Researcher: The target is a thioesterase from Pseudomonadota: MGHMNVMYYINFFDQASCHALSACGYKWTEMGDQNMGFADVKHTVEYKGEQKVGSPIVVESCVTRRGRTSLTLKHRMTNAETGELAATMEVITIHFDLAARKPVPLREDTIELIDSLLVENPED

The starting nanobody, numbered sequentially along the chain, is: DVQLVESGGGLVQAGGSLRVSCAASGRTSRIGIMGWFRQAPGKEREFVAAINWHGDDTYYADSVKGRFTISRDSAKNTVYLQMNSLKPEDTAVYYCAASNYLFVIGPPLPSSMDYWGQGTQVTVSS

Co-folded model of the target and the binder:
């Protein structure tokens, strides 16, 4: 099959989520040391056009909402050769204490940063 | 509400070096990506280099890889492009650009940039 399957899109978007969380102050290595993480509770994916396996792509991310324990992220995948939008994904993810297995508030020291990064209406 | 001002352009001989800078002012807290594009006469604007503001990731066009280095000074809200081993083909107007996107994987597209500077001329003589 010469087209990207759904798992290719999800894999790129998962990578993008890790980077977006790091930019929000949640680096993977530090979260592991602290037994903390994020758990995705909802994905909304829109597929805008078929892409061949191996197509050059660009993924751009933003944070669109902050809750007490949650972040909403939006990712946008574009074909780097044609400039056409390939897919989008909205992610709702929850800050999570892995030992207690419970949602916890976002860290106080990240709130001002996250709020400064919010994009209310990403138009693409 | 974000202004980008480029400086440091000029005339340089082939093989030489030049450093251009871009200072951001205004509501800069929303900027997550900054970078450089260039446009030669009669050609379309093309990507040169970008840096994710909240990480160490950088991206370069193949034509400049190994010769150009993008860096940032967070305290001054400024990015720099160090251009070494300059060639006549590097002659262009260099535009600073910034985006409200938080992070990018891959070279950002011009259409993804929310803010643009006025440009600074770089001329490389043979």
């Amino acid at each position: 099959m010469g087209h990207m399957n759904v798992m290719y899109y999800i894999n790129f978007f998962d990578q993008a989520s890790c980077h977006a969380l790091s930019a929000c102050g949640y680096k993977w290595t530090e979260m592991g040391d602290q037994n903390m993480g994020f758990a995705d509770v909802k994905h909304t994916v829109e597929y805008k056009g078929e892409q061949k396996v191996g197509s050059p792509i660009v993924v751009e991310s933003c944070v669109t909402r902050r809750g007490r324990t949650s972040l909403t992220l939006k990712h946008r995948m574009t074909n780097a050769e044609t400039g056409e939008l390939a897919a989008t994904m909205e992610v709702i993810t929850i800050h999570f204490d892995l030992a207690a297995r419970k949602p916890v508030p976002l860290r106080e020291d990240t709130i001002e940063l996250i709020d400064s990064l919010l994009v209310e209406n990403p138009e693409d | 509400d974000v202004q980008l001002v480029e400086s440091g352009g000029g005339l340089v001989q082939a093989g030489g070096s030049l450093r251009v800078s871009c200072a951001a002012s205004g509501r800069t807290s929303r900027i997550g990506i900054m970078g450089w594009f260039r446009q030669a006469p009669g050609k379309e604007r093309e990507f040169v280099a970008a840096i994710n503001w909240h990480g160490d990731d950088t991206y370069y066009a193949d034509s400049v890889k190994g010769r150009f280095t993008i860096s940032r000074d967070s305290a001054k809200n400024t990015v720099y492009l160090q251009m070494n081993s300059l060639k006549p083909e590097d002659t262009a107007v260099y535009y600073c650009a910034a985006s409200n996107y938080l992070f990018v994987i891959g070279p950002p597209l011009p259409s993804s940039m929310d803010y643009w500077g006025q440009g600074t001329q770089v001329t490389v003589s043979s």

Modeller: Every structure and binding effect here is a prediction, not a measurement.

Researcher: Give me a call on Y101R with S112D, both in CDR3: keep, cut, or indifferent?

Modeller: Cut; predicted binding worsens. The binder's Tyr101 lies against the target's Glu60, Ser61 and Arg76, and its Ser112 hydrogen-bonds to Glu60. The variant has no reliable pose. Aspartate might repel Glu60, or the ring might be missed, but the effects can't be separated.

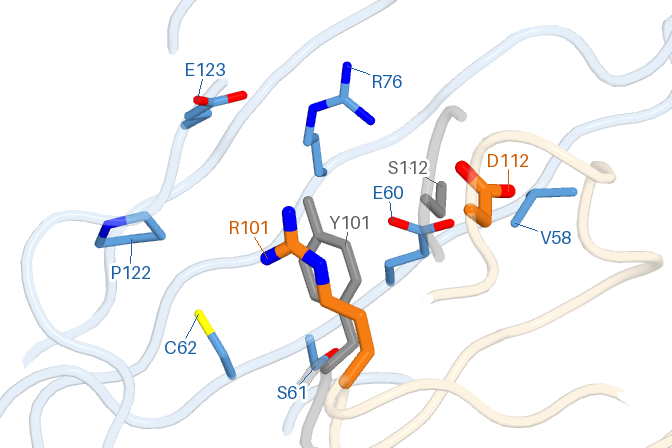
Y101R and S112D near the target's Glu60 and Arg76, with old side chains gray, new ones orange and target residues blue. Only one of the repeated predictions is pictured each time, with dashes for its possible hydrogen bonds; the discussion ignores those that don't recur across predictions.

Researcher: How would you characterise the impact of Y101W alone on the bound state?

Modeller: The modelled bound state is stabilised, and this becomes the template. Trp101 keeps the tyrosine's contacts and adds the target's Cys62, Lys74, His75 and Pro122. The larger ring probably helps by covering more of these strands and reaching the nearby loop.

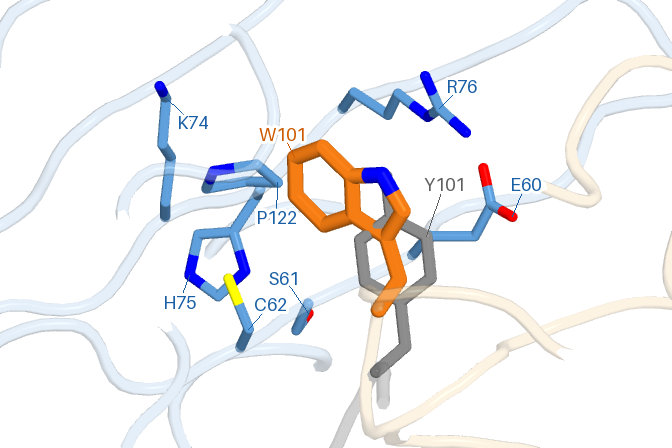
Y101W beside the target's Glu60, Lys74, Arg76 and Pro122.

Researcher: Does R27T, in CDR1, disrupt association with the target?

Modeller: No, predicted association is essentially unaffected, so the template stays. The binder's Arg27 forms a salt bridge with the target's Glu120, whereas threonine makes no lasting contact. Meanwhile the binder's Asn100 settles against the target's Val119. The bridge seems dispensable, or that new contact offsets its loss.

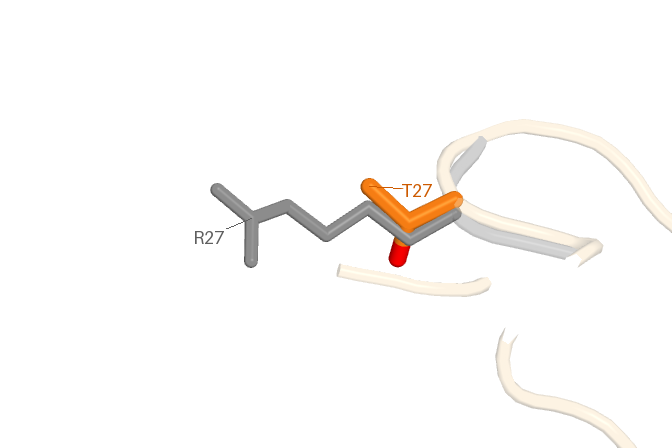
R27T, with the old binder laid onto the new pose and no target residue close enough to draw.

Researcher: Is R30N in CDR1, with G106R in CDR3, favourable or unfavourable for binding?

Modeller: Strongly unfavourable in the prediction, so both are dropped. The binder's Arg30 has a salt bridge to the target's Glu120, and its Gly106 grazes Ile57 and Val58. The variant's placement is too uncertain to read. Arginine may crowd a spot that suits glycine, though the lost bridge could also matter.

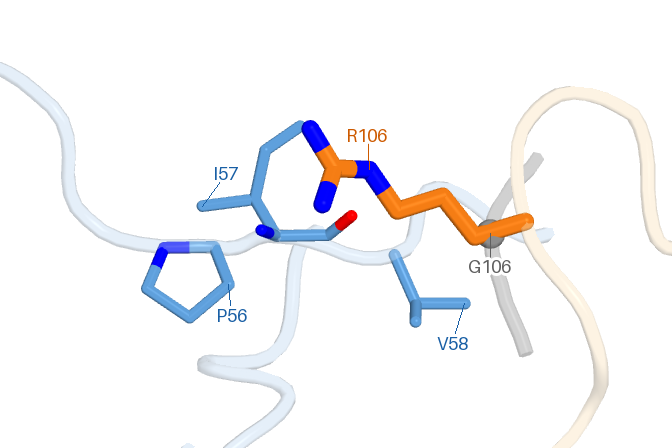
G106R beside the target's Pro56, Ile57 and Val58.

Researcher: Does F103Q, in CDR3, reduce affinity for the target?

Modeller: No, it raises predicted affinity, and we carry it forward. The binder's Phe103 rests on the target's Ala20, Ala23 and Ser61, with a backbone hydrogen bond to Ser61. Gln103 only brushes Val58, Val59 and Glu60. However, the binder's Val104 gains contact with Ala16 and His19, and its His54, in CDR2, with Ser116. Removing the ring may let these other residues seat better.

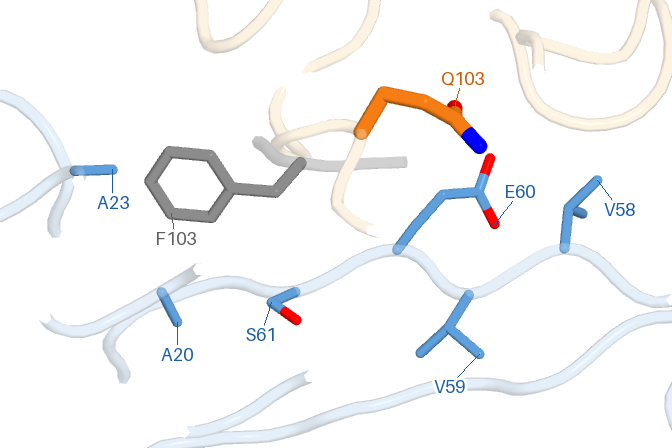
F103Q near the target's Ala20, Ala23 and residues Val58 to Ser61.

Researcher: Could V104S, next door, boost binding?

Modeller: Yes, it is predicted to, and it joins the template. The binder's Val104 sits between the target's helix, at Ala16 and His19, and its strand, at Val59 to Ser61. Serine touches less, but keeps the Ala16 contact and the backbone bond to Val59, and adds a hydrogen bond to Ser61. The binder's Leu102 also picks up Ala23. A small hydroxyl seems to suit this partly polar space.

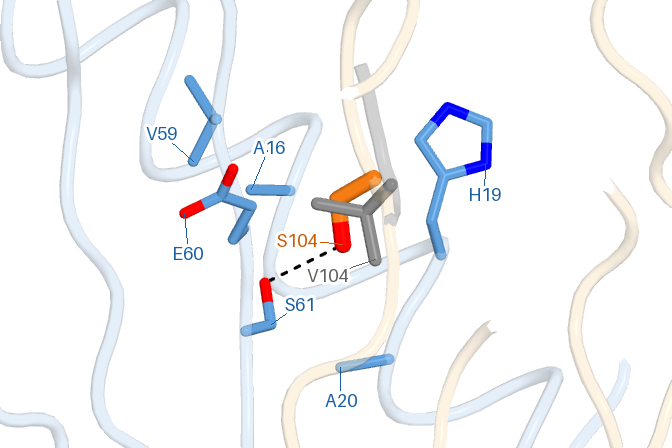
V104S among the target's Ala16, His19, Val59 and Ser61.

Researcher: What's your call on I105L with G106Y?

Modeller: Cut; predicted binding worsens sharply. The binder's Ile105 nestles against the target's Phe12, Gln15, Ala16 and Val59, bonding to the Val59 backbone, while Gly106 skims Val58. No dependable pose emerges afterwards. Both designs that enlarge Gly106 fare badly, hinting at limited room or a need for flexibility, but neither isolates it, and leucine's different branching could contribute.

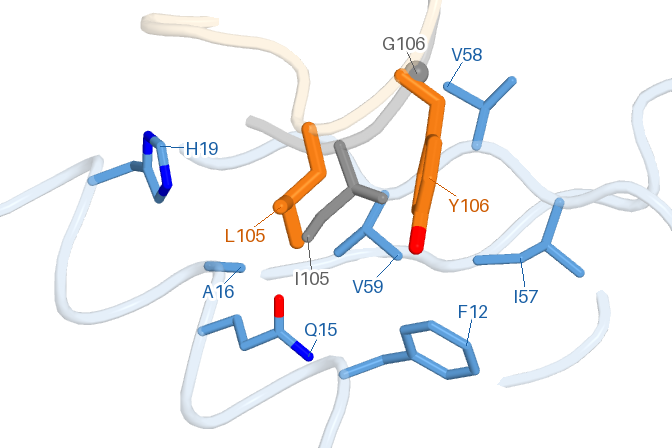
I105L and G106Y near the target's Phe12, Ala16, Val58 and Val59.

Researcher: What do N100P and I105S, both in CDR3, do to the bound state?

Modeller: They destabilise it in the model, so neither stays. Pro100 meets the target's Val119 more fully than asparagine does. Ser105 retains Phe12 and Val59, including the backbone bond, but loses Gln15 and Ala16. The binder's Ser104 trades its hydrogen bond to Ser61 for one to His19, and Leu102 leaves Ala23. Serine plausibly underfills a largely hydrophobic site, though proline may also strain the loop.

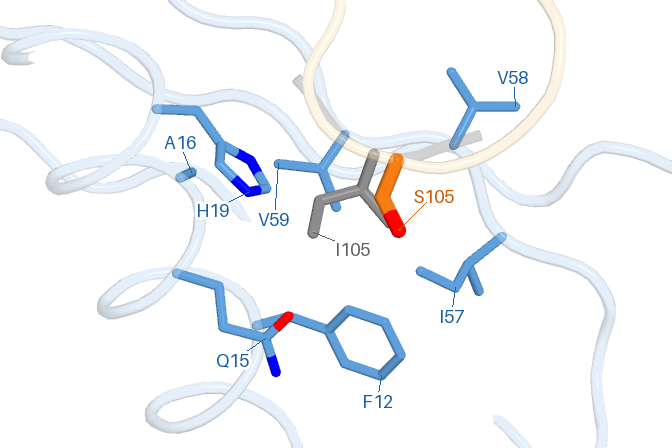
I105S beside the target's Phe12, Gln15, Ala16 and Val59.

Researcher: Does H54R with W101K disrupt association?

Modeller: Yes, predicted association is severely disrupted, and the template stands. The binder's His54 lies on the target's helical Leu113 and Leu117 and hydrogen-bonds to Ser116; arginine keeps only Leu113. Lys101 retains only Glu60 from the tryptophan's broad footprint. A new bond from the binder's Gln103 to the Val59 backbone doesn't compensate. Flexible cations seem poor replacements for these rings, although each one's share is unknown.

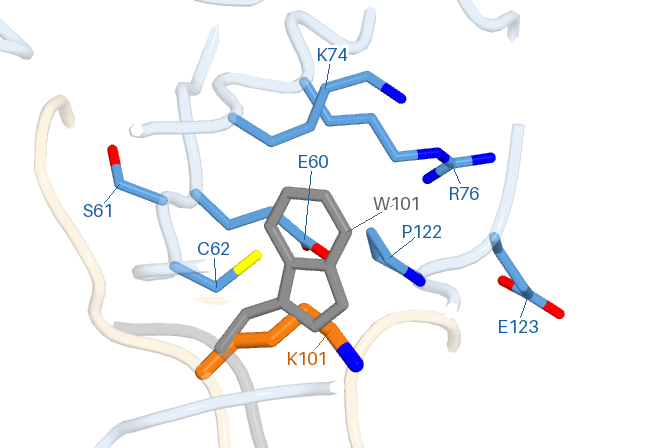
W101K near the target's Glu60, Lys74, Arg76 and Pro122.

Researcher: State whether R30N with W101F is favourable or unfavourable.

Modeller: Unfavourable, as predicted binding falls, so we discard both. In this template the binder's Arg30 hydrogen-bonds to the backbone of the target's Leu118, and asparagine does likewise. Phe101 preserves much of the tryptophan's packing but misses Lys74 and His75. That points towards the smaller ring, without proving it responsible.

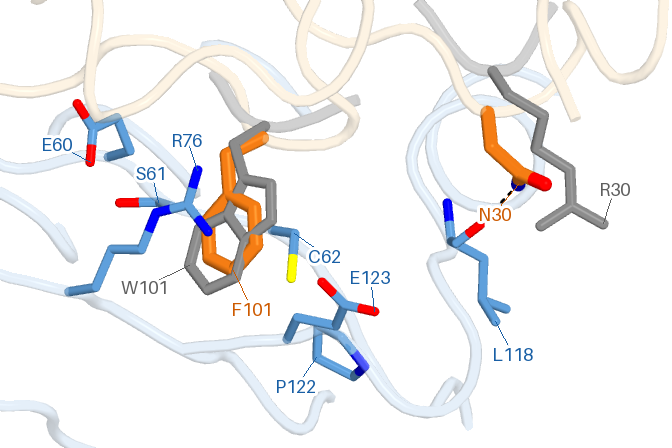
W101F and R30N with the target's Glu60, Arg76, Leu118 and Pro122.

Researcher: Does R30K reduce affinity?

Modeller: No, predicted affinity stays about where it is, and we retain arginine. Lys30 hydrogen-bonds to the target's backbone at Asp115 instead of Leu118. One long, positive side chain replaces another, and the exchanged bonds appear roughly equivalent.

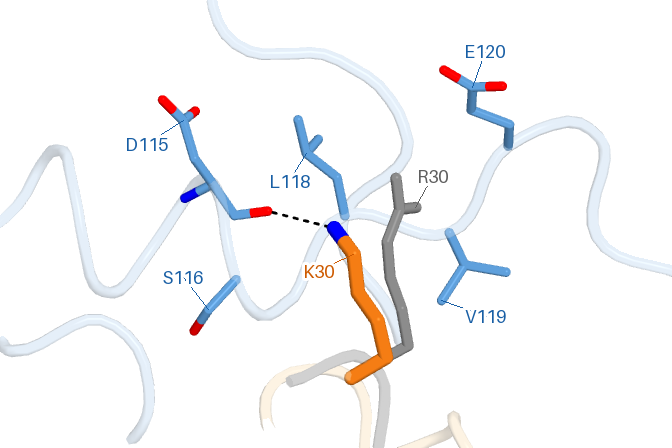
R30K near the target's Asp115, Leu118 and Glu120.

Researcher: Could L109A, in CDR3, strengthen binding?

Modeller: No, it likely reduces binding, so leucine stays. The binder's Leu109 covers the target's Val58 and Thr78, on the strands, and Ala80 in the adjoining loop. Alanine makes no persistent contact. It is presumably too short to bury this small nonpolar patch.

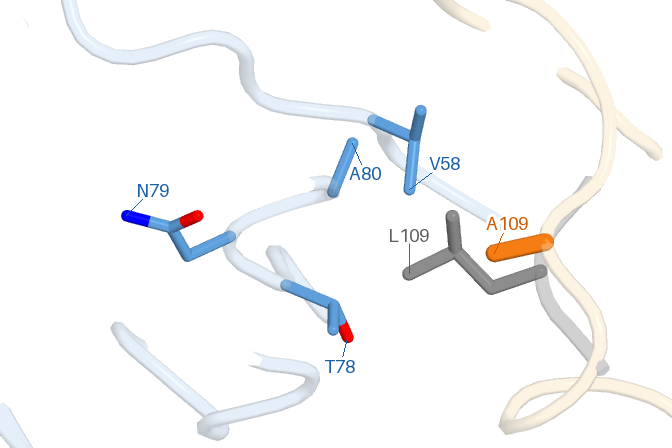
L109A beside the target's Val58, Thr78 and Ala80.

Researcher: Keep, cut, or indifferent on W101T?

Modeller: Cut; predicted binding worsens. Thr101 hydrogen-bonds to the target's Glu60 but gives up the tryptophan's packing. The binder's Gln103 gains a bond to the Val59 backbone, while its Arg30 loses the one to Leu118. As a lone substitution, this supports the idea that broad ring contact here is worth more than a small polar group.

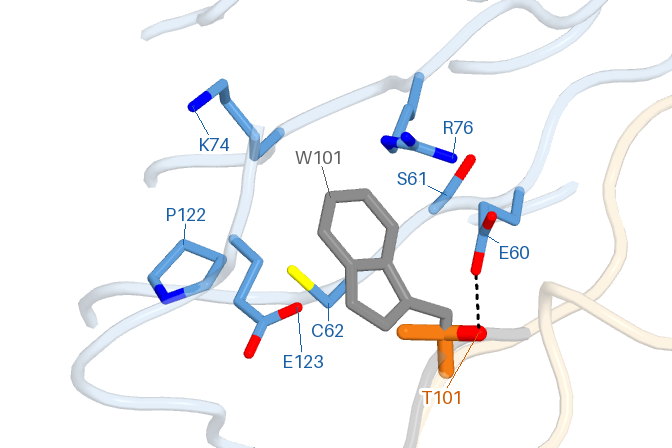
W101T near the target's Glu60, Cys62, Arg76 and Pro122.

Researcher: How does the bound state respond to P107V with S112N, both in CDR3?

Modeller: It is predicted to be stabilised, and both enter the template. The binder's residue 107 only grazes the target's Val58, whether proline or valine. Asn112 keeps the serine's hydrogen bond to Glu60, adds one to Thr78, packs against Glu60 and Arg76, and bonds to Arg76 through backbone. The binder's Leu102 loses Ala23. An amide can both donate and accept hydrogen bonds, making it the likelier contributor, but removing proline might also relax the loop.

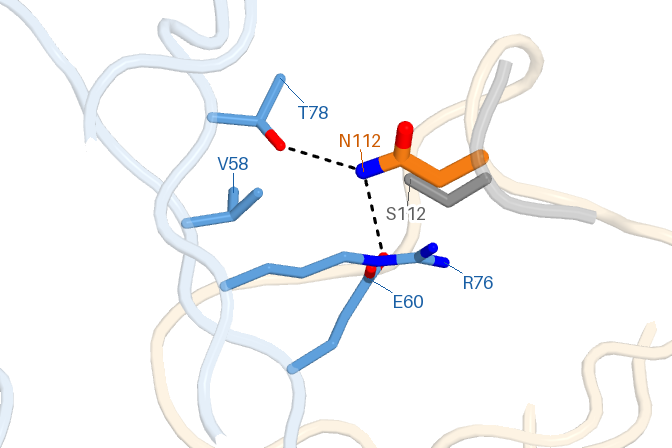
S112N beside the target's Glu60, Arg76 and Thr78.

Researcher: Does S104W disrupt association?

Modeller: Yes, drastically in the prediction, so serine remains. The binder's Ser104 touches the target's Ala16 and hydrogen-bonds with His19, Val59 and Ser61. With tryptophan, the binder can't be placed with any certainty. Since serine also outperforms valine, the space between helix and strand probably has little room for bulk.

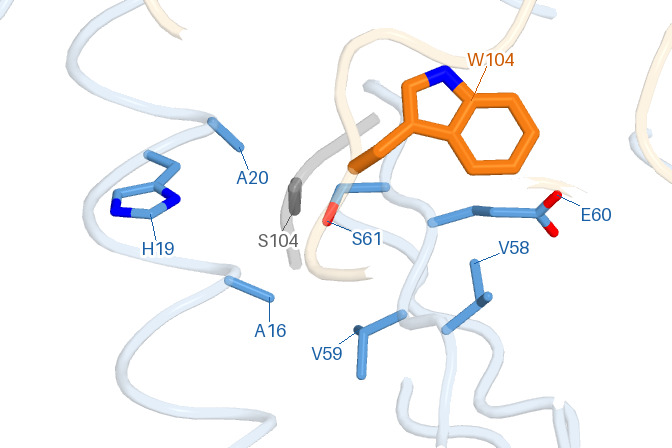
S104W among the target's Ala16, His19, Val59 and Ser61.

Researcher: Is L102H, in CDR3, favourable or unfavourable?

Modeller: Neither; it looks neutral in the prediction, and we keep leucine. Both residues pair with the backbone of the target's Ser61 and lean on Leu117, although the binder's His54 loses its own Leu117 contact. A backbone bond needs no particular side chain, which may explain the tolerance.

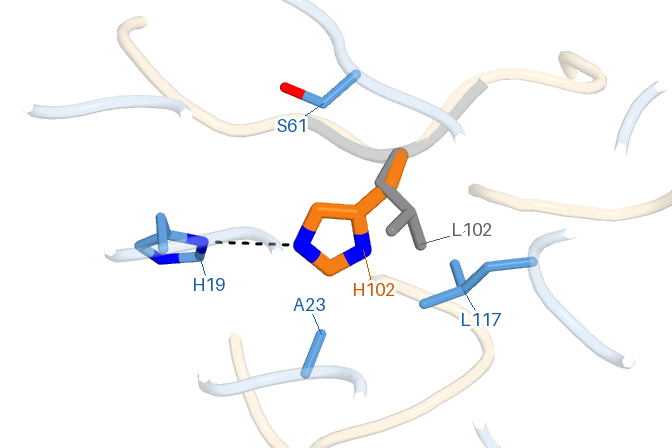
L102H near the target's His19, Ala23, Ser61 and Leu117.

Researcher: Which design is best overall?

Modeller: The one combining Y101W, F103Q, V104S, P107V and S112N. It has a confidently modelled interface and far better predicted binding than the start: DVQLVESGGGLVQAGGSLRVSCAASGRTSRIGIMGWFRQAPGKEREFVAAINWHGDDTYYADSVKGRFTISRDSAKNTVYLQMNSLKPEDTAVYYCAASNWLQSIGVPLPSNMDYWGQGTQVTVSS

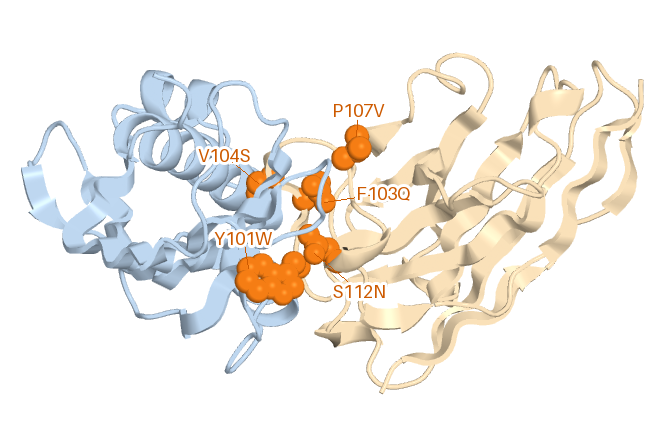
The final complex, with the target pale blue, the binder pale orange and side chains that differ from the start as orange spheres.

Researcher: What does this target want from a binder?

Modeller: The predictions favour a CDR3 that runs along the target's Val59 to Ser61 strand, making backbone hydrogen bonds from binder positions 102, 104 and 105. They favour tryptophan at 101, spanning Glu60 to Cys62 and Lys74 to Arg76, glutamine over phenylalanine at 103, and a small hydroxyl at 104. Leu109 supplies hydrophobic cover for Val58 and Thr78.

Less certainly, because the evidence comes from paired substitutions, they favour isoleucine at 105 against Phe12 and Ala16, histidine at 54 against the Leu113 to Leu117 helix, and asparagine at 112 alongside Val107. Positions 27, 30 and 102 tolerate at least some change.

The predictions argue against shrinking 101 or 109 and against bulk at 104. Large side chains at 106 and an acid at 112, facing Glu60, are also suspect.